# Reading the interface of a minibinder, mutant by mutant

The starting design is a 93-residue minibinder that rests its fifth helix against helices and strands of a nuclear transport factor 2 family protein from Pseudomonadota. Its first two helices meet a helical stretch of this target, while its second strand and an adjoining loop reach the target's strands and loops.

Target sequence: MKKVILAVAVLMSSISHASENAKSFFDEYTKLGSNFDVKVASLYANDAKIHSYRVYPHGTERQMEITGEQWKVLVQRVMPLAKMKNDKSTFKNIAIKPEGNGYKIKAHRFSEKKCYTDKGYYMLLKRTEKGQLEIVEEYMETQPQSDC

Starting design: KKYTPELIDILKILYYAMIYYKKKDPEIAKEGKKSLNKVASEKEYKKKVGDEPTDPEEAKGKKVKLEGYEYNIGKIDYDDLLWILQRLAIENQ

The predicted pose of the binder on its target:
Amino acid sequence: MKKVILAVAVLMSSISHASENAKSFFDEYTKLGSNFDVKVASLYANDAKIHSYRVYPHGTERQMEITGEQWKVLVQRVMPLAKMKNDKSTFKNIAIKPEGNGYKIKAHRFSEKKCYTDKGYYMLLKRTEKGQLEIVEEYMETQPQSDC
Amino acid sequence: KKYTPELIDILKILYYAMIYYKKKDPEIAKEGKKSLNKVASEKEYKKKVGDEPTDPEEAKGKKVKLEGYEYNIGKIDYDDLLWILQRLAIENQ
Repeated sequence: MKKVILAVAVLMSSISHASENAKSFFDEYTKLGSNFDVKVASLYANDAKIHSYRVYPHGTERQMEITGEQWKVLVQRVMPLAKMKNDKSTFKNIAIKPEGNGYKIKAHRFSEKKCYTDKGYYMLLKRTEKGQLEIVEEYMETQPQSDC
Repeated sequence: KKYTPELIDILKILYYAMIYYKKKDPEIAKEGKKSLNKVASEKEYKKKVGDEPTDPEEAKGKKVKLEGYEYNIGKIDYDDLLWILQRLAIENQ
């Protein structure tokens, strides 16, 4: 009885911990972003693929890809501007799926500053050698200087 | 080093934003200057782009065309600056 209860508690804790791993990661990501905390950069792999997409009012579209190493530098440099302008995003319709040894997270990202919705947002997570999740791919759709 | 029209427009946006934010957030202006110095010395920049404002209010009123869109310096925000800096990283190869 006592040994069976302990084994069940350990299994339930392990299952709950694994289920929370990707959700807890994304909650930390959004918390760091909304607090304008440069520690968000530490969540990225240096060799991550960061896709930025921009749609202009006249229908012109541009896409760029940079490495996580480049992205981390940029995010850290511009975070003070984001804080000064209270420029943050919120996320709705969050879907998390297992993918390989990690997870894919899809969401609708709302720009609170510009009032546009990025419906194509996704983040790909993989595990490091130490078993920690990190961002290995991220995709964002942005718009130029729109107003609410 | 080749200064394409696109690179010049990127540099103008960054320079005007740096001037505009100088009084509002000196740390942003300092970091902007570091980013510009990786691409061009101040002398090279002024040679390529000409006389530019030194007054934040004049810089605020500037508009610069990039990718067919007229960016308003007074409205540059986080994702605009990230986009411009990504463009710079690619164009400065």

All structures and binding effects described here are computed, not measured. Each mutant is compared with the working design, the best so far. Target residues are marked as such, and all others are the binder's.

## 1. D79A

Problem: What does D79A do by removing a carboxylate from helix 5?

Solution: Predicted binding is about the same, so D79 stays. Alanine keeps the backbone hydrogen bond to target R54 but loses salt bridges to target R54 and K114 and a hydrogen bond to target Y116. Neighboring D80 pairs with the same positive residues and may compensate.

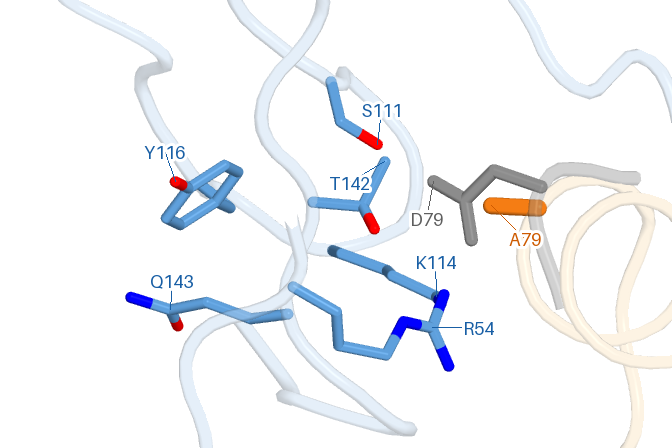
D79A near target R54, K114 and Y116, with the old side chain gray, the new one orange and target residues blue. Throughout, dashed lines are the polar contacts of just the one model drawn; the text follows the consensus of the predictions, so the two can differ.

## 2. S35E

Problem: How does S35E, an added negative charge on helix 2, fare?

Solution: Predicted affinity holds level, and serine remains. A hydrogen bond to target R77 becomes a salt bridge with some packing, apparently an even trade.

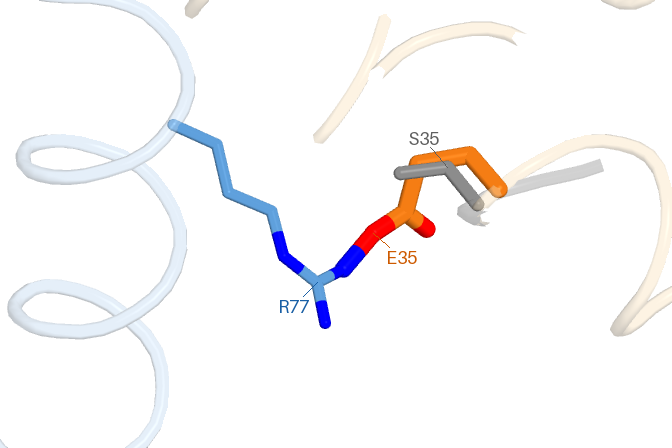
S35E beside target R77.

## 3. L85F

Problem: L85F puts an aromatic ring on helix 5. What follows?

Solution: The calculation has no clear preference, so leucine stays. Leucine lies against target L74, and phenylalanine also reaches target R77 and V78. Wider contact alone seems insufficient here.

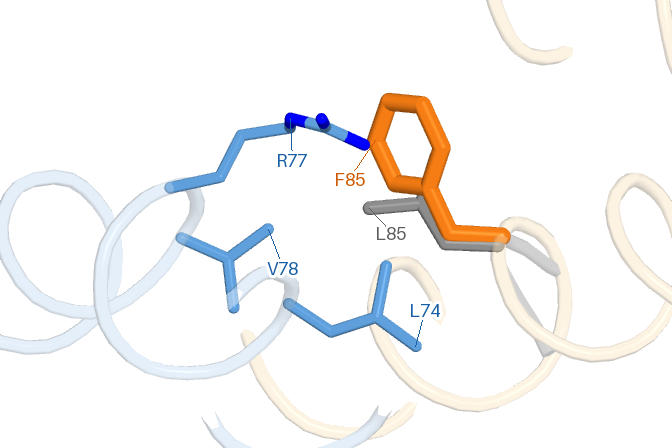
L85F with target L74, R77 and V78.

## 4. K75R

Problem: What happens when K75R exchanges one positive loop residue for another?

Solution: Predicted binding is far weaker, and the mutation is dropped. Lysine forms a salt bridge with target D147. Arginine could in principle do likewise, but this mutant cannot be placed reliably, so its contacts offer no explanation.

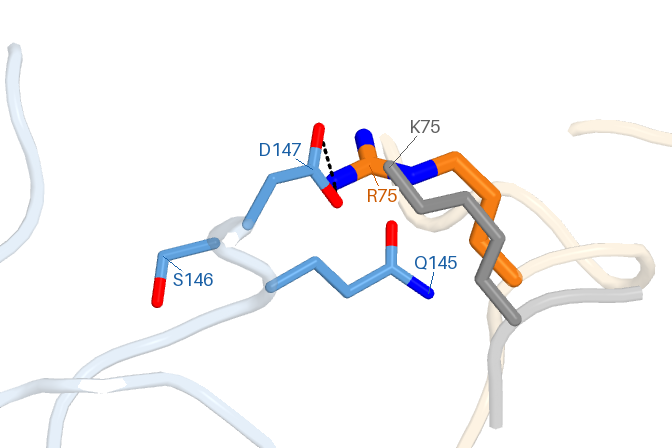
K75R near target Q145, S146 and D147.

## 5. E67P

Problem: What is the effect of E67P, in the loop before strand 2?

Solution: Predicted affinity falls sharply, so E67 is retained. Glutamate nestles against target Y56 and R62, hydrogen-bonding to the first and pairing with the charge of the second. Proline only grazes target R62, and Y21 loses its target contacts too. Lost polar bonds and a constrained backbone may both contribute.

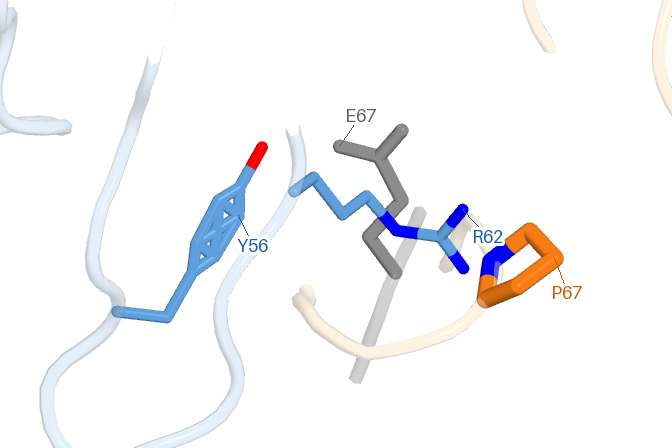
E67P with target Y56 and R62.

## 6. Q86M

Problem: Q86M makes a helix 5 side chain nonpolar. How does the mutant compare?

Solution: Predicted binding scarcely moves, and glutamine stays. Both residues fit against target M64, I66 and W71. Methionine replaces the hydrogen bond to target S52 with packing, suggesting that filling this space matters more than that bond.

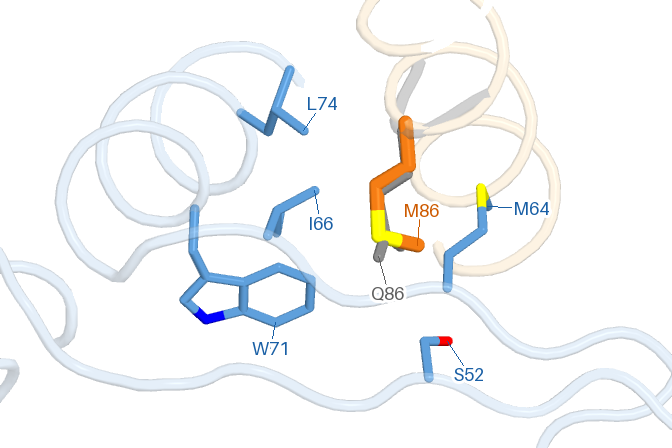
Q86M among target S52, M64, I66 and W71.

## 7. E31I

Problem: What comes of E31I, a hydrophobic replacement on helix 2?

Solution: Predicted affinity is essentially unchanged, and the mutation is set aside. Glutamate only brushes target R77, whereas isoleucine leans on target R77 and L81. The new packing may merely offset the loss of a negative charge near arginine.

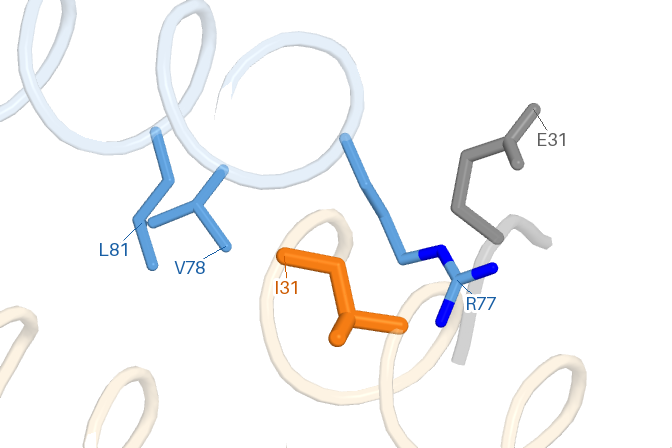
E31I near target R77, V78 and L81.

## 8. Y71Q

Problem: How does the design respond when Y71Q trades a ring for an amide on strand 2?

Solution: The mutant is strongly disfavored by the calculation, so tyrosine stays. Y71 hydrogen-bonds to target R54 and Y56 and lies against target Y56, P144 and Q145. The mutant's placement is uncertain, but glutamine probably cannot supply both that reach and that flat surface.

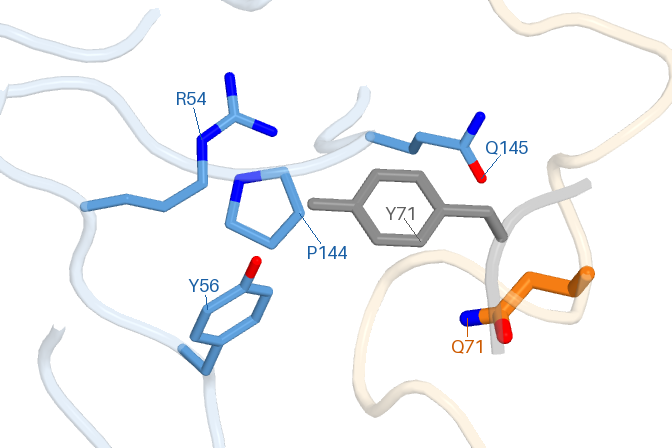
Y71Q laid onto the earlier design's pose, with target R54, Y56, P144 and Q145.

## 9. A89I

Problem: A89I enlarges a side chain late in helix 5. What is the result?

Solution: Predicted binding is stronger, and A89I enters the working design. Alanine has no consistent contact with the target, while isoleucine reaches target Q70 and L74. It probably extends the helix's hydrophobic face enough to outweigh the lost packing of Y69 against target Q145.

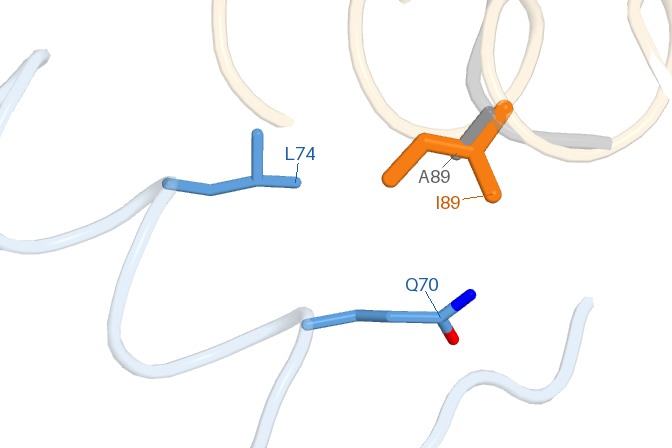
A89I beside target Q70 and L74.

## 10. K75S

Problem: What does K75S do by making this loop residue small and neutral?

Solution: Predicted affinity stays about level, and lysine is kept. The salt bridge to target D147 disappears, and serine just skims target K85. That bridge therefore seems dispensable.

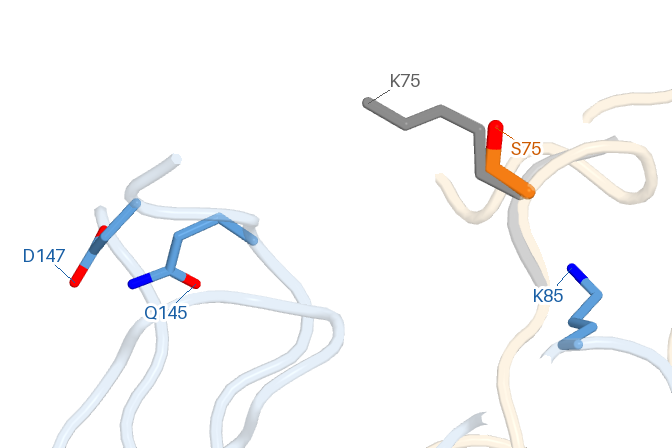
K75S near target K85, Q145 and D147.

## 11. K38E

Problem: K38E reverses a charge on helix 2. How does it fare?

Solution: Predicted affinity rises greatly, and K38E joins the working design. Lysine puts a positive charge close to target R77, whereas glutamate forms a salt bridge with it. Turning repulsion into attraction is the likely cause. E27, E31 and Q86 also gain packing against target P80, R77 and L74, respectively.

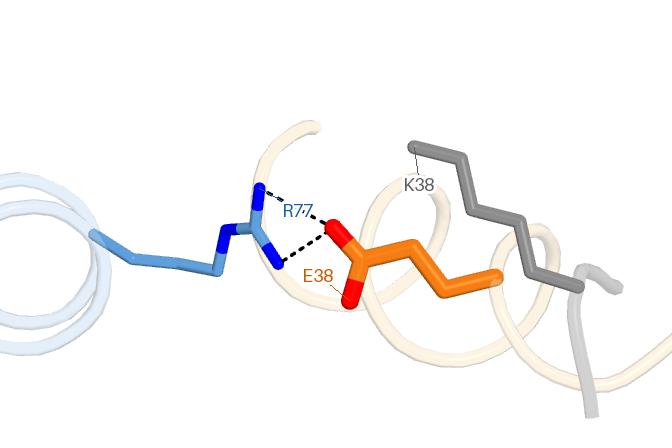
K38E beside target R77.

## 12. K75Y

Problem: What happens when K75Y brings a ring into the loop?

Solution: The calculation heavily disfavors it, and lysine remains. By now K75 only lightly contacts target K85, Q145 and D147, and tyrosine hardly reaches target Q145. Elsewhere, S35 loses its hydrogen bond to target R77, and D77 its salt bridge to target K85. Since serine is tolerated but arginine and tyrosine are not, bulky end groups may disturb this loop.

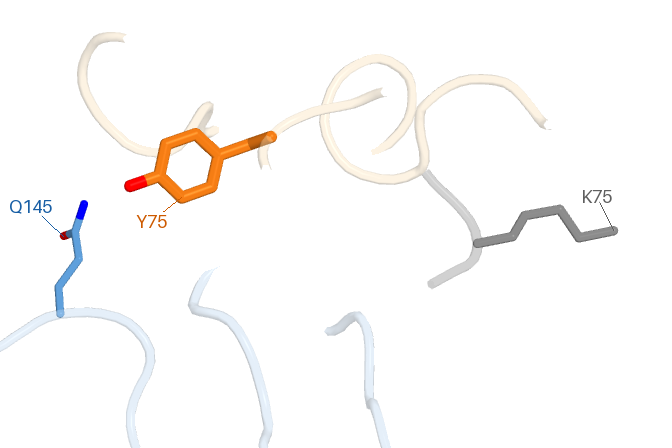
K75Y near target Q145, with the old binder laid onto the new pose.

## 13. E67L

Problem: E67L replaces a loop carboxylate with a branched hydrocarbon. What follows?

Solution: Predicted binding is much weaker, so glutamate stays. Leucine makes only a backbone hydrogen bond to target R62, giving up the salt bridge there and the hydrogen bond to target Y56. Proline loses these too, which points to the missing carboxylate as the shared cause.

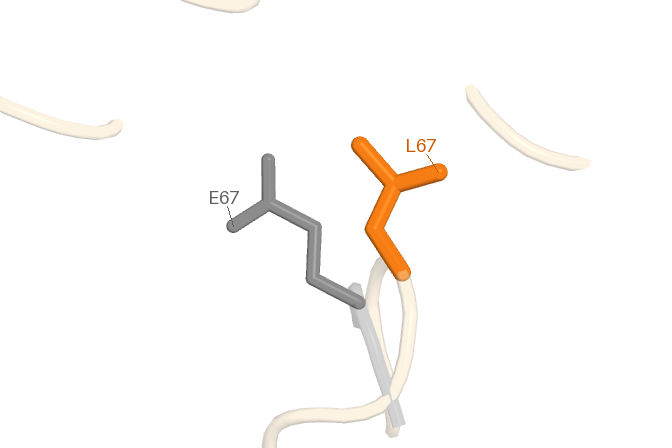
E67L with the old binder laid onto the new pose and no target residue close enough to draw.

## 14. Y78G

Problem: What does Y78G do by removing the side chain at the start of helix 5?

Solution: The mutant is favored by the calculation and becomes the working design. Tyrosine's packing against target V78 and A82 goes, but the backbone hydrogen bond to target D87 survives. G74 takes over from I76 in bonding through the backbone to target K85, and D77 settles against target K85 and D87. Glycine may let the preceding loop sit more comfortably.

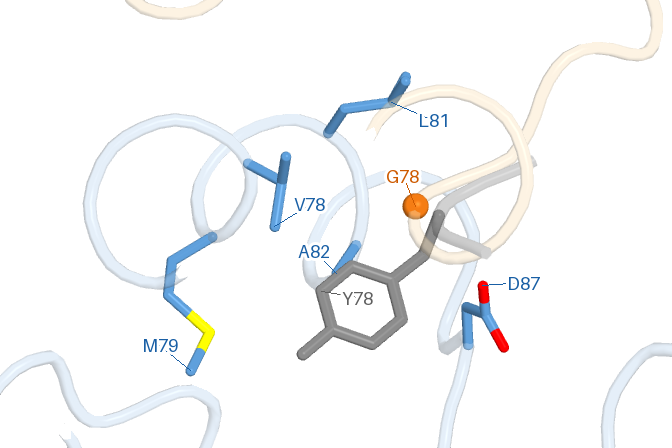
Y78G with target V78, A82 and D87.

## 15. S35E

Problem: How does S35E fare in a design carrying K38E+Y78G+A89I?

Solution: Predicted affinity falls, and serine is retained. Its hydrogen bond to target R77 gives way to packing alone, without the salt bridge of mutant 2. L85 and Q86 also lose some packing. With E38 now nearby, another glutamate may crowd negative charge around one arginine.

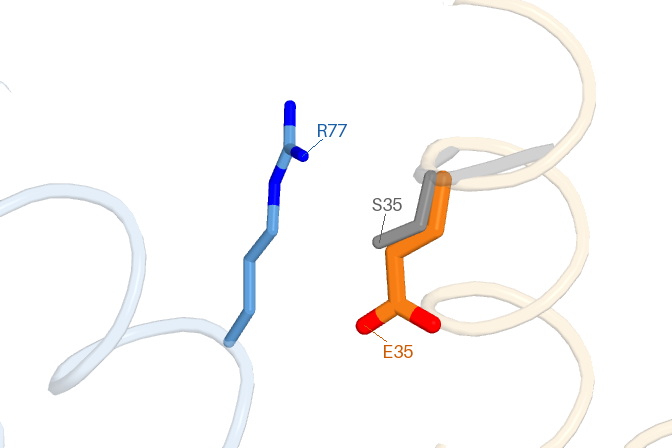
S35E with target R77.

## 16. D80E

Problem: D80E lengthens an acidic side chain on helix 5. What is the effect?

Solution: Predicted binding is much the same, so aspartate stays. Both residues form salt bridges with target R54 and K114, whose flexible side chains probably accommodate either length.

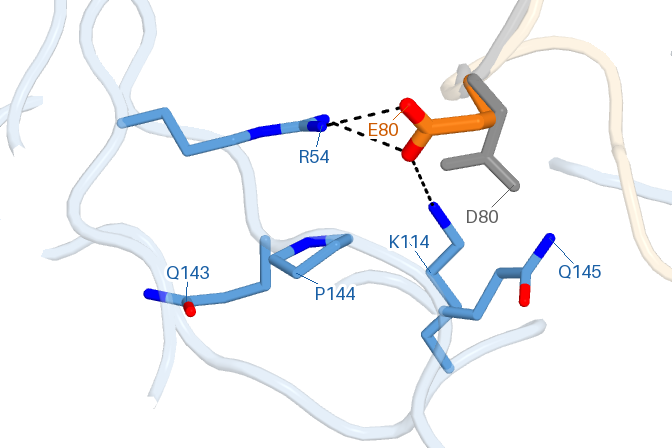
D80E near target R54 and K114.

## What the target wants

The best design overall is K38E+Y78G+A89I, with a confidently modelled interface and far stronger predicted binding than the start.

Final design: KKYTPELIDILKILYYAMIYYKKKDPEIAKEGKKSLNEVASEKEYKKKVGDEPTDPEEAKGKKVKLEGYEYNIGKIDGDDLLWILQRLIIENQ

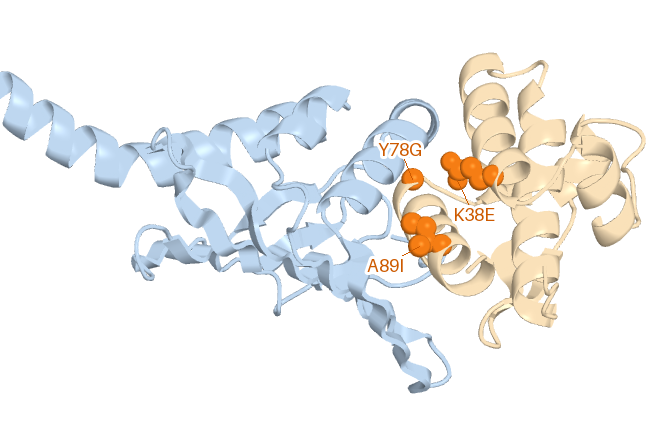
The final complex, with the target pale blue, the binder pale orange and side chains that differ from the start as orange spheres.

The predictions favor a largely hydrophobic face on helix 5, built from L81, L82, W83 and L85 and extended by isoleucine at 89 toward target Q70 and L74. Position 85 accepts phenylalanine, position 86 takes glutamine or methionine, and glycine is preferred to tyrosine at 78. Acidic residues meet target R54 and K114, though either acid serves at 80 and the one at 79 can be spared.

Beyond that helix, the predictions favor glutamate at 38 opposite target R77, glutamate at 67 for target Y56 and R62, and tyrosine at 71 against target R54, Y56 and P144. They argue against lysine at 38, glutamate at 35 in the final design, proline or leucine at 67, glutamine at 71, and bulky arginine or tyrosine at 75.